# How an antibody Fv meets the core-binding domain of XerC

The starting design was an antibody Fv lying across a mostly helical face of the core-binding domain of XerC, a tyrosine recombinase from Chlamydia pneumoniae.

Target: MIASIYSFLDYLKMVKSASPHTLRNYCLDLNGLKIFLEERGNLAPSSPLQLATEKRKVSELPFSLFTKEHVRMYIAKLIENGKAKRTIKRCLSSIKSFAHYCV

Starting Fv: VH: EVQLVQSGAEVKKPGSSVKVSCKASGGNFRRLAISWVRQAPGQGLEWMGGILIFVDDINYAQKFQGRVTITADESTSTAYMELSSLRSEDTAVYYCARAKVSLRYGSSYLDSWGQGTLVTVSS VL: NFMLTQPHSVSESPGKTVTISCTRSSGSIGSNFVYWYQQRPGSAPTTVIYRNSERPSGVPDRFSGSIDSSSNSASLTISGLKTEDEADYYCQSQEKFLTNLVFGGGTKLTVL

Predicted starting complex, target first:
Amino acid sequence: MIASIYSFLDYLKMVKSASPHTLRNYCLDLNGLKIFLEERGNLAPSSPLQLATEKRKVSELPFSLFTKEHVRMYIAKLIENGKAKRTIKRCLSSIKSFAHYCV
Amino acid sequence: EVQLVQSGAEVKKPGSSVKVSCKASGGNFRRLAISWVRQAPGQGLEWMGGILIFVDDINYAQKFQGRVTITADESTSTAYMELSSLRSEDTAVYYCARAKVSLRYGSSYLDSWGQGTLVTVSS
Amino acid sequence: NFMLTQPHSVSESPGKTVTISCTRSSGSIGSNFVYWYQQRPGSAPTTVIYRNSERPSGVPDRFSGSIDSSSNSASLTISGLKTEDEADYYCQSQEKFLTNLVFGGGTKLTVL
């Protein structure tokens, strides 16, 4: 999964010409999901997602953890933690865009 | 501590619809998850559906899919359940309840219940 | 989907102990939390056990919950029975997050 996130971020940069601000937002939003899915799967925490190619570390995160149910649980966590509706909406949009890229 | 107050009892004819209200107080209504549960006379509890209000995430039990509509109005702190095409078997007490979530297993329980709304469907 | 099966009724004398079972038909009982509700006649249910064995504030410690993976069941145990414990008791679990809450059929507890 993590390698696919990096492929998606590179696709946004190179093919879609996404701004640095847009790339940072996608990276931030997908990193939050990554951490949640690692916790859900009882996996050891891995390095945060990095935009800088030389800083990237790819660990295993099974795609079997990336389900509609687990995304809904992550969104519920954000609600419980008091995140603003605008922030959650952007996060969900980032997740949906990544999911479409992976199909 | 969330408190839930439901609308009063209703008598309905077969083929009509009913809309039950559930007004919340205490806590942040926008961030609540609300479930609807019914209980026919002398019968057990049956989950109908629920809503995660903040993101308008609504799910229905398969048995009620197509007949039930769950909504929420943040401005009045009120959740609604509407059941259409009523039959005599729909005679029950209808409860709203606040769902409290456990993210470890993705489970929830109903920690605060409304008082119930009796809906009687008779010719 | 799974079912939760409870005995239809149990009865016991005041001061005694009763155990109400809740058996899961498919999948492991331990795959999700089990919750227990008490419902007195004419009243809404109230939670007496959450997260398999935890008591909400105000629930007496004579109420206890447990899980048995070998029988694929949960149990509610009420010790030192009082006449006020006469109620219907429901177990509940869940298959998926915020969907398909599954209730047991309910158990009528009579205290004689």

Binder residues carry H: or L: for the heavy or light chain, and target residues have no prefix. Numbering is sequential along each chain, with no antibody scheme applied.

CDR-H2 covered a hydrophobic patch around I79, while CDR-H1 reached the neighboring loop. CDR-H3 lay by M73, K77 and R40, and CDR-L3 met the helix from E69 to A76. Salt bridges joined H:D57 to R72 and the framework residue H:E74 to K85.

Every structure and outcome here was computed, and none was tested experimentally. Each round was compared with the baseline, meaning the best design up to that point.

## CDR-H1 and the target loop

Round 1 made H:R31K. The arginine had hydrogen-bonded to the backbone of I79, G82 and K83 while resting against I79 and G82. Applied to the baseline, the mutation was predicted to disfavor binding. The variant could not be placed reliably, but since lysine kept the charge, arginine's branched array of hydrogen-bond donors probably mattered.

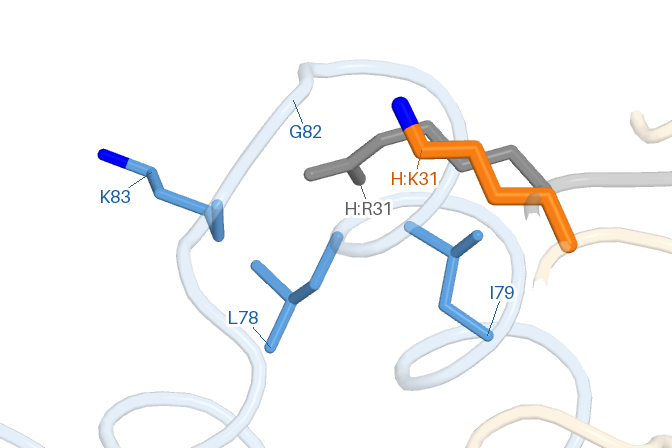
H:R31K beside L78, I79, G82 and K83, with the old side chain gray, the new one orange and target residues blue. Only one of the repeated predictions is pictured each time, with dashes for its possible hydrogen bonds; the discussion ignores those that don't recur across predictions.

Round 2 replaced the same backbone-binding arginine through H:R31Y. For this variant, predicted binding deteriorated sharply. No dependable pose emerged, though a stiff ring with a single hydroxyl seemed poorly suited to reaching along the loop's backbone.

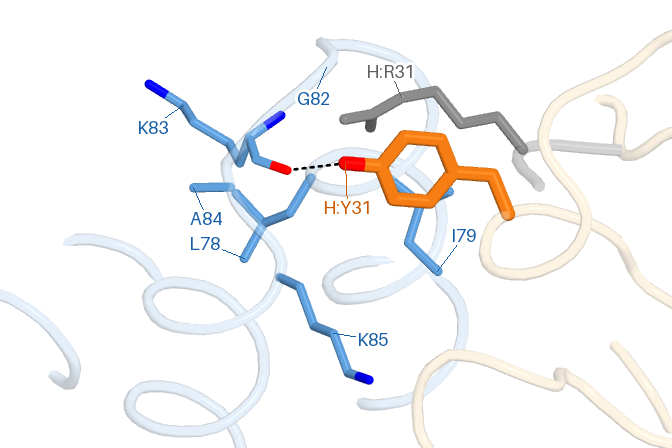
H:R31Y with L78, I79 and the stretch from G82 to K85.

## Heavy-chain contacts along the helix

Round 3 combined H:D57E + H:Y105F. The aspartate had paired with R72, and the tyrosine had only grazed R40. The variant was expected to leave the Fv less able to bind. A longer acid might have upset the salt bridge, but the pose was uncertain and neither mutation was tested alone.

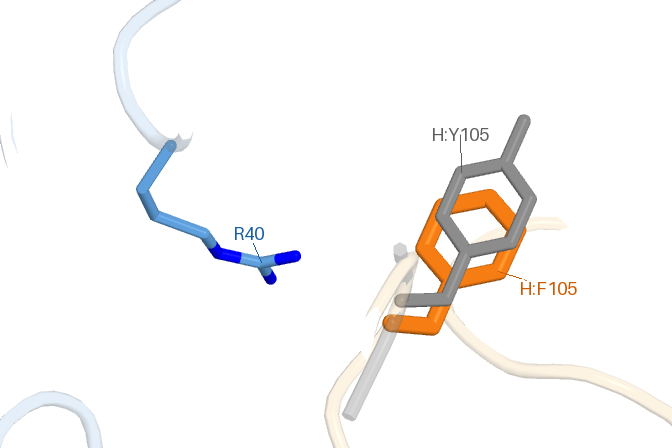
H:Y105F next to R40.

Round 4 made H:L103S, where leucine had leaned on M73 and K77. With this mutation, modelled affinity climbed, and the variant became the baseline. Serine sat against A76 and K77 and hydrogen-bonded to E80. A small hydroxyl-bearing side chain apparently suited this partly charged surface, offering the glutamate a partner that leucine could not.

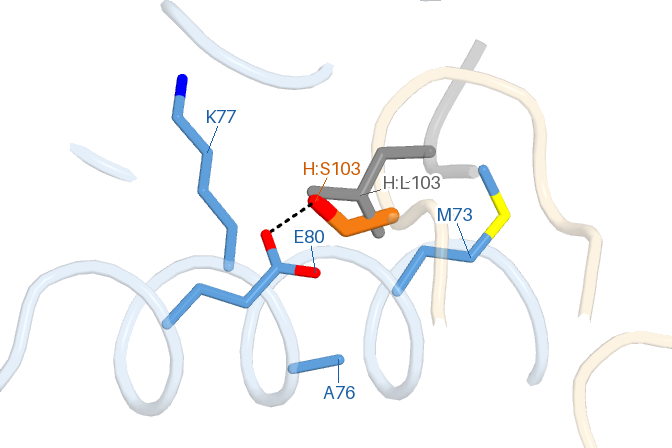
H:L103S among M73, A76, K77 and E80.

## Around I79 and under CDR-L3

Round 5 tried H:R31L, again exchanging the arginine that held the backbone of I79, G82 and K83. On the new baseline, it was computed to disfavor binding strongly. Its placement was unreliable, but leucine's side chain cannot donate hydrogen bonds. That fitted the series, in which lysine, still a flexible, positive donor, cost the least.

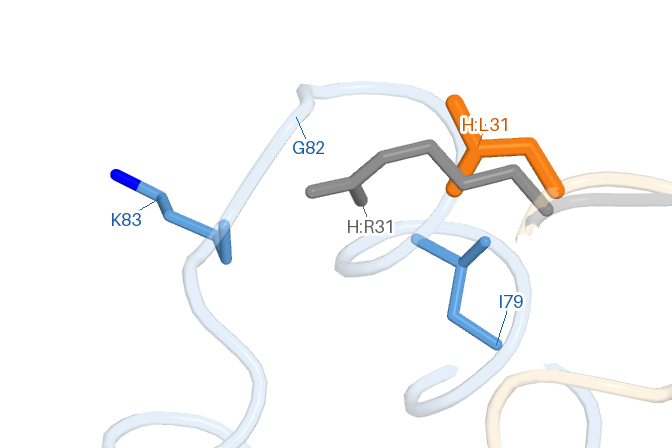
H:R31L laid onto the earlier design's pose, near I79, G82 and K83.

Round 6 paired H:F54V + L:F97N. The heavy-chain ring had touched I79, A84, K85 and I88. L:F97 had covered E69, R72, M73 and A76, with backbone hydrogen bonds to E69 and R72. Predicted binding deteriorated greatly, and no trustworthy pose resulted. Shrinking both side chains probably gave up too much buried surface, although their shares could not be separated.

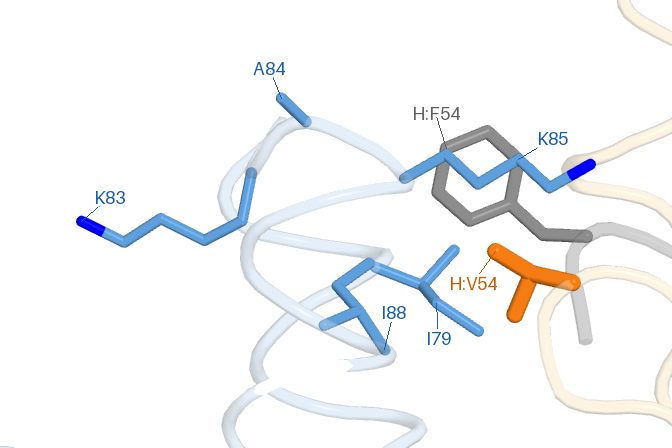
H:F54V with I79, K83, A84, K85 and I88.

Round 7 changed only the ring spanning E69 to A76, through L:F97M. The model left this variant less able to bind. The Fv shifted, putting methionine against S64. H:L52 gained contact with A76, and backbone hydrogen bonds linked H:F54 to K85 and H:V101 to E80. However, H:V55 left I75, H:S103 left A76, and the H:E74 bridge to K85 broke. A flexible hydrophobic chain seemingly could not seat the loop as the flat ring had.

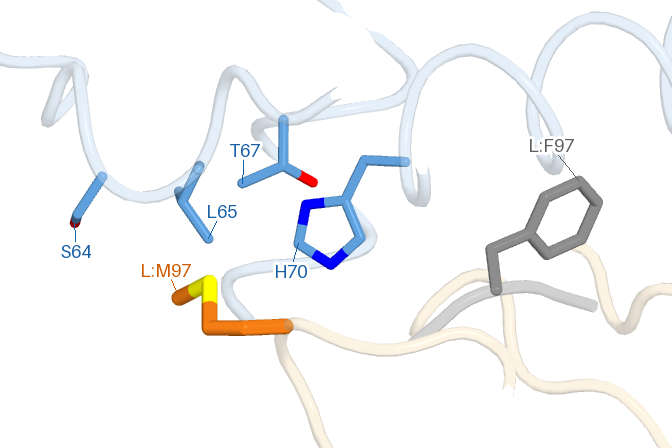
L:F97M near S64, L65, T67 and H70, with the old binder laid onto the new pose.

Round 8 added a hydroxyl to that same helix-covering ring with L:F97Y. Here computed affinity slipped. The Fv moved again, and tyrosine met S64, T67 and H70. The heavy chain lost the same contacts as in round 7, despite new ones with A76, K85 and R72. Aromatic character alone appeared insufficient, perhaps because the original site could not accommodate the hydroxyl.

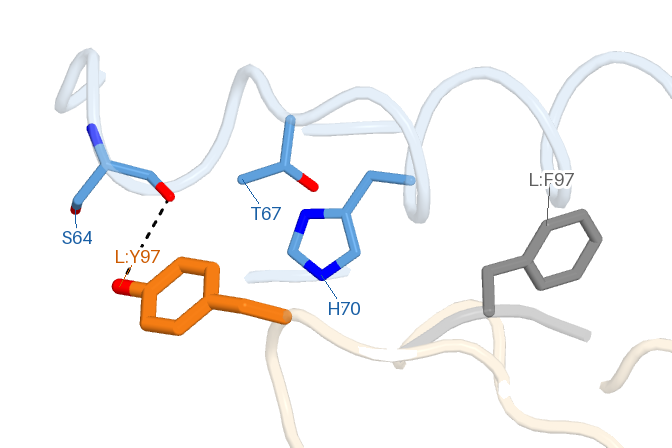
L:F97Y near S64, T67 and H70, with the old binder laid onto the new pose.

Round 9 made H:L52F at a leucine resting on I79. Applied to the baseline, it was predicted to disfavor binding heavily. There was no reliable structure to explain this, but crowding by the larger ring was plausible.

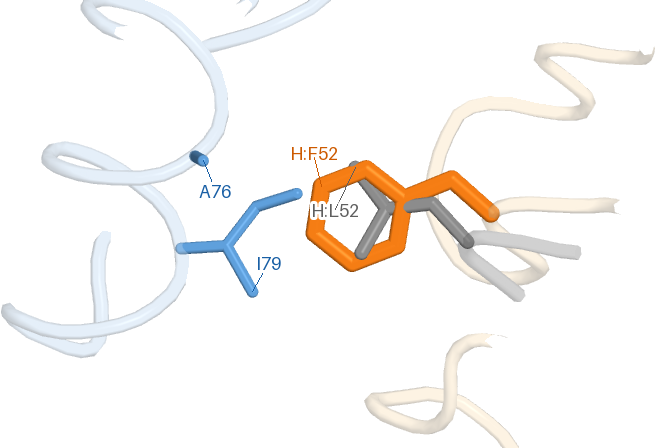
H:L52F beside A76 and I79.

## The margins of CDR-H3 and CDR-L3

Round 10 introduced H:V101M, where valine had just brushed A76 and E80. Predicted binding persisted about unchanged, so the baseline still carried only H:L103S. Methionine touched the same residues just as lightly, which probably explained the tolerance. Elsewhere, H:V55 traded I79 for L92, and H:D57 settled against R72.

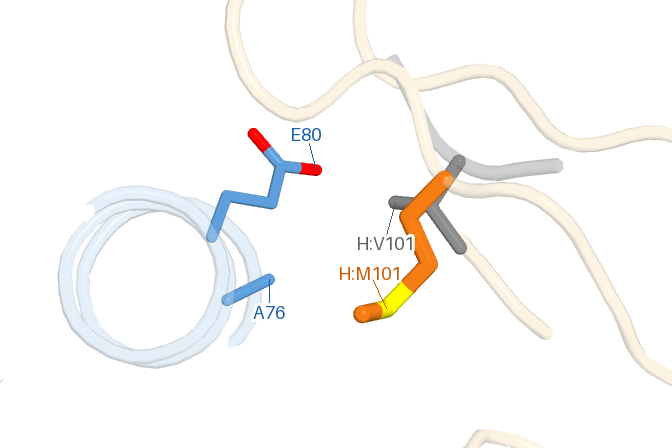
H:V101M facing A76 and E80.

Round 11 made H:Y105E at a tyrosine skimming R40 and M73. The variant was expected to be about as able to bind, and was not kept. Glutamate made only glancing contact with R40, while H:S103 added a backbone hydrogen bond to E80. Opposite charges apparently gained little without a salt bridge between them.

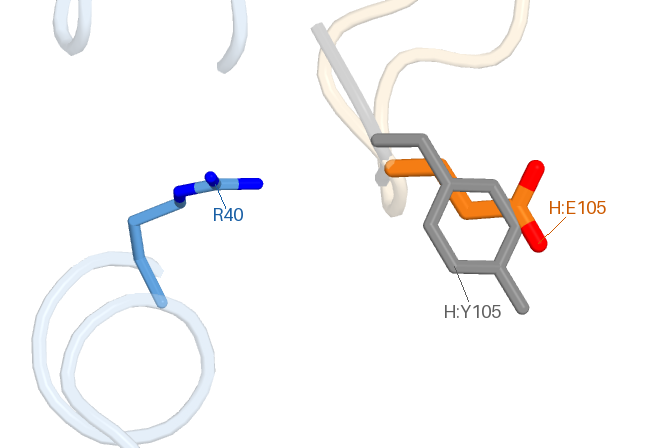
H:Y105E next to R40.

Round 12 tried L:K96Y, replacing a lysine that lay against E69. With this mutation, modelled affinity slipped. Tyrosine reached E69, H70 and M73, but the Fv shifted. Although H:L52 picked up A76, H:S103 lost its packing with A76 and K77, and H:E74 parted from K85. The ring's broader footprint seemed to come at the heavy chain's expense.

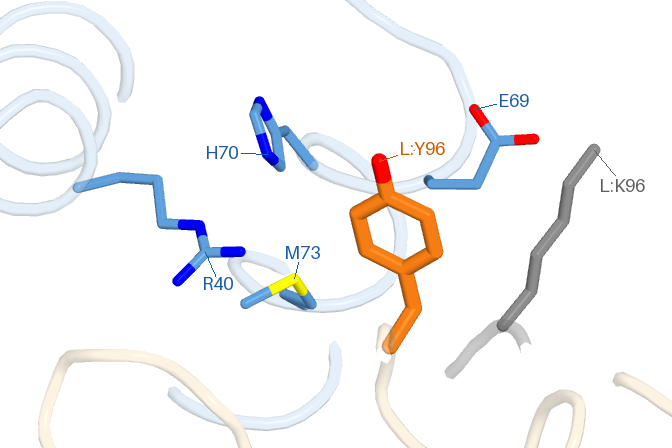
L:K96Y with R40, E69, H70 and M73.

## The K85 and E69 ends of the site

Round 13 made H:F54I, where the ring had contacted I79, A84, K85 and I88. The mutation was predicted to favor binding and joined H:L103S in the baseline. Isoleucine kept I79 and K85, H:V55 moved from I79 to L92, and H:R30 came against the similarly charged K85. The backbone hydrogen bonds from H:R31 to I79 and from L:F97 to R72 disappeared. These contacts did not clearly explain the gain, though a more compact hydrophobe may have fitted the patch better.

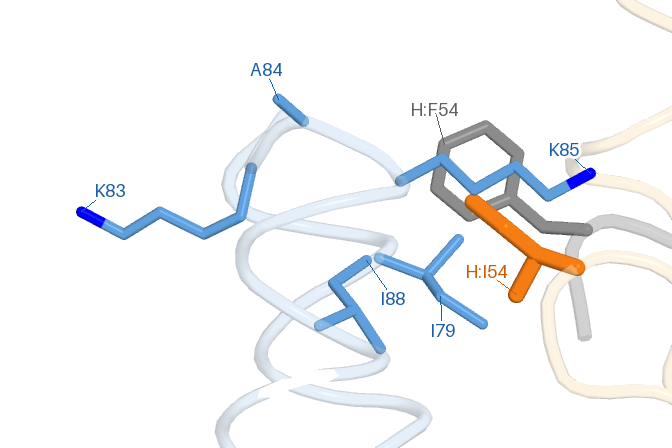
H:F54I among I79, K83, A84, K85 and I88.

Round 14 returned to the lysine against E69 with L:K96N. For this variant, computed binding held roughly steady, and the baseline stayed as it was. Asparagine still touched E69. Taken with the tyrosine result, this suggested that the position could do without its charge but was sensitive to a bulky ring.

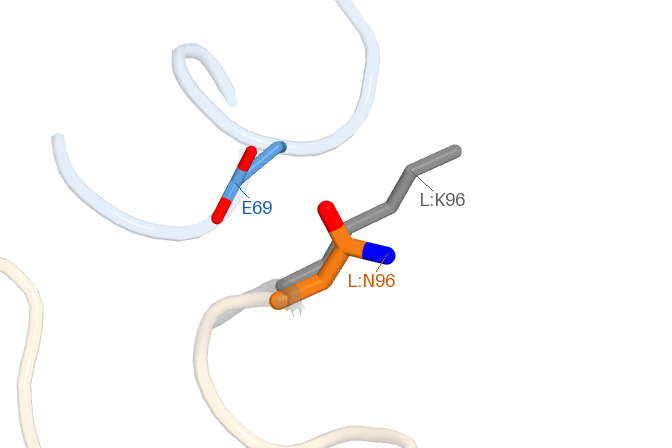
L:K96N beside E69.

Round 15 combined H:R30S + H:V101M. The arginine had pressed against K85, positive beside positive, and the valine had lightly touched A76 and E80. The variant was predicted to leave the Fv better able to bind, and both mutations were kept.

Serine made no lasting target contact, and methionine grazed A76, I79 and E80. Backbone hydrogen bonds formed between H:S103 and R40 and between L:F97 and R72, while H:R31 stopped resting on G82. Relief of charge repulsion was a likely reason, since H:V101M alone had been neutral. That test used an earlier baseline, however, and H:R30S was never isolated, so the credit belonged to the pair.

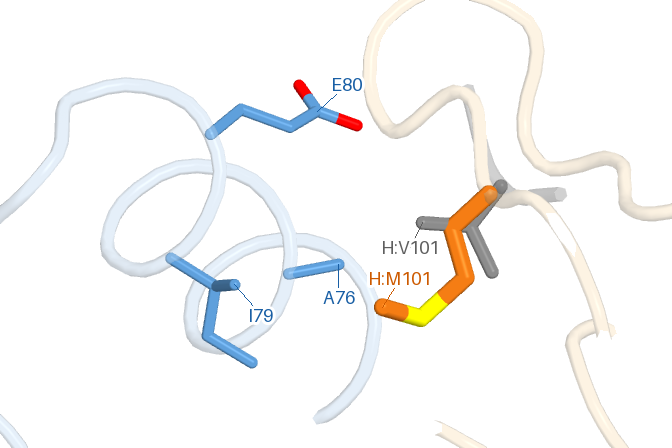
H:V101M with A76, I79 and E80.

## The interface as a whole

The best design carried H:R30S + H:F54I + H:V101M + H:L103S, with the light chain unchanged. It ranked far above the start, and its interface was predicted with confidence.

Final Fv: VH: EVQLVQSGAEVKKPGSSVKVSCKASGGNFSRLAISWVRQAPGQGLEWMGGILIIVDDINYAQKFQGRVTITADESTSTAYMELSSLRSEDTAVYYCARAKMSSRYGSSYLDSWGQGTLVTVSS VL: NFMLTQPHSVSESPGKTVTISCTRSSGSIGSNFVYWYQQRPGSAPTTVIYRNSERPSGVPDRFSGSIDSSSNSASLTISGLKTEDEADYYCQSQEKFLTNLVFGGGTKLTVL

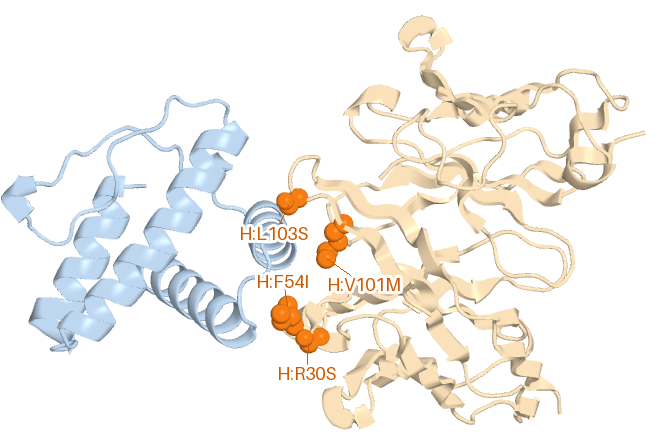
The final complex, with the target pale blue, the binder pale orange and side chains that differ from the start as orange spheres.

The predictions favored aliphatic side chains on the patch formed by I75, I79, I88 and L92, supplied by H:L52, H:I54 and H:V55. They preferred arginine at H:31 for the loop backbone at K83, a small hydrogen-bonding serine at H:103 for E80, and phenylalanine at L:97 for the helix from E69 to A76. The acids H:D57 and H:E74 remained paired with R72 and K85, and CDR-H3 held R40 through backbone hydrogen bonds.

The lightly engaged H:101 and H:105 allowed some freedom. The predictions argued against aromatic rings at H:52 and L:96, against each replacement tried for H:R31 and L:F97, and more tentatively against a positive charge at H:30 beside K85. They also disfavored new light-chain contacts that came with a shift of the whole Fv.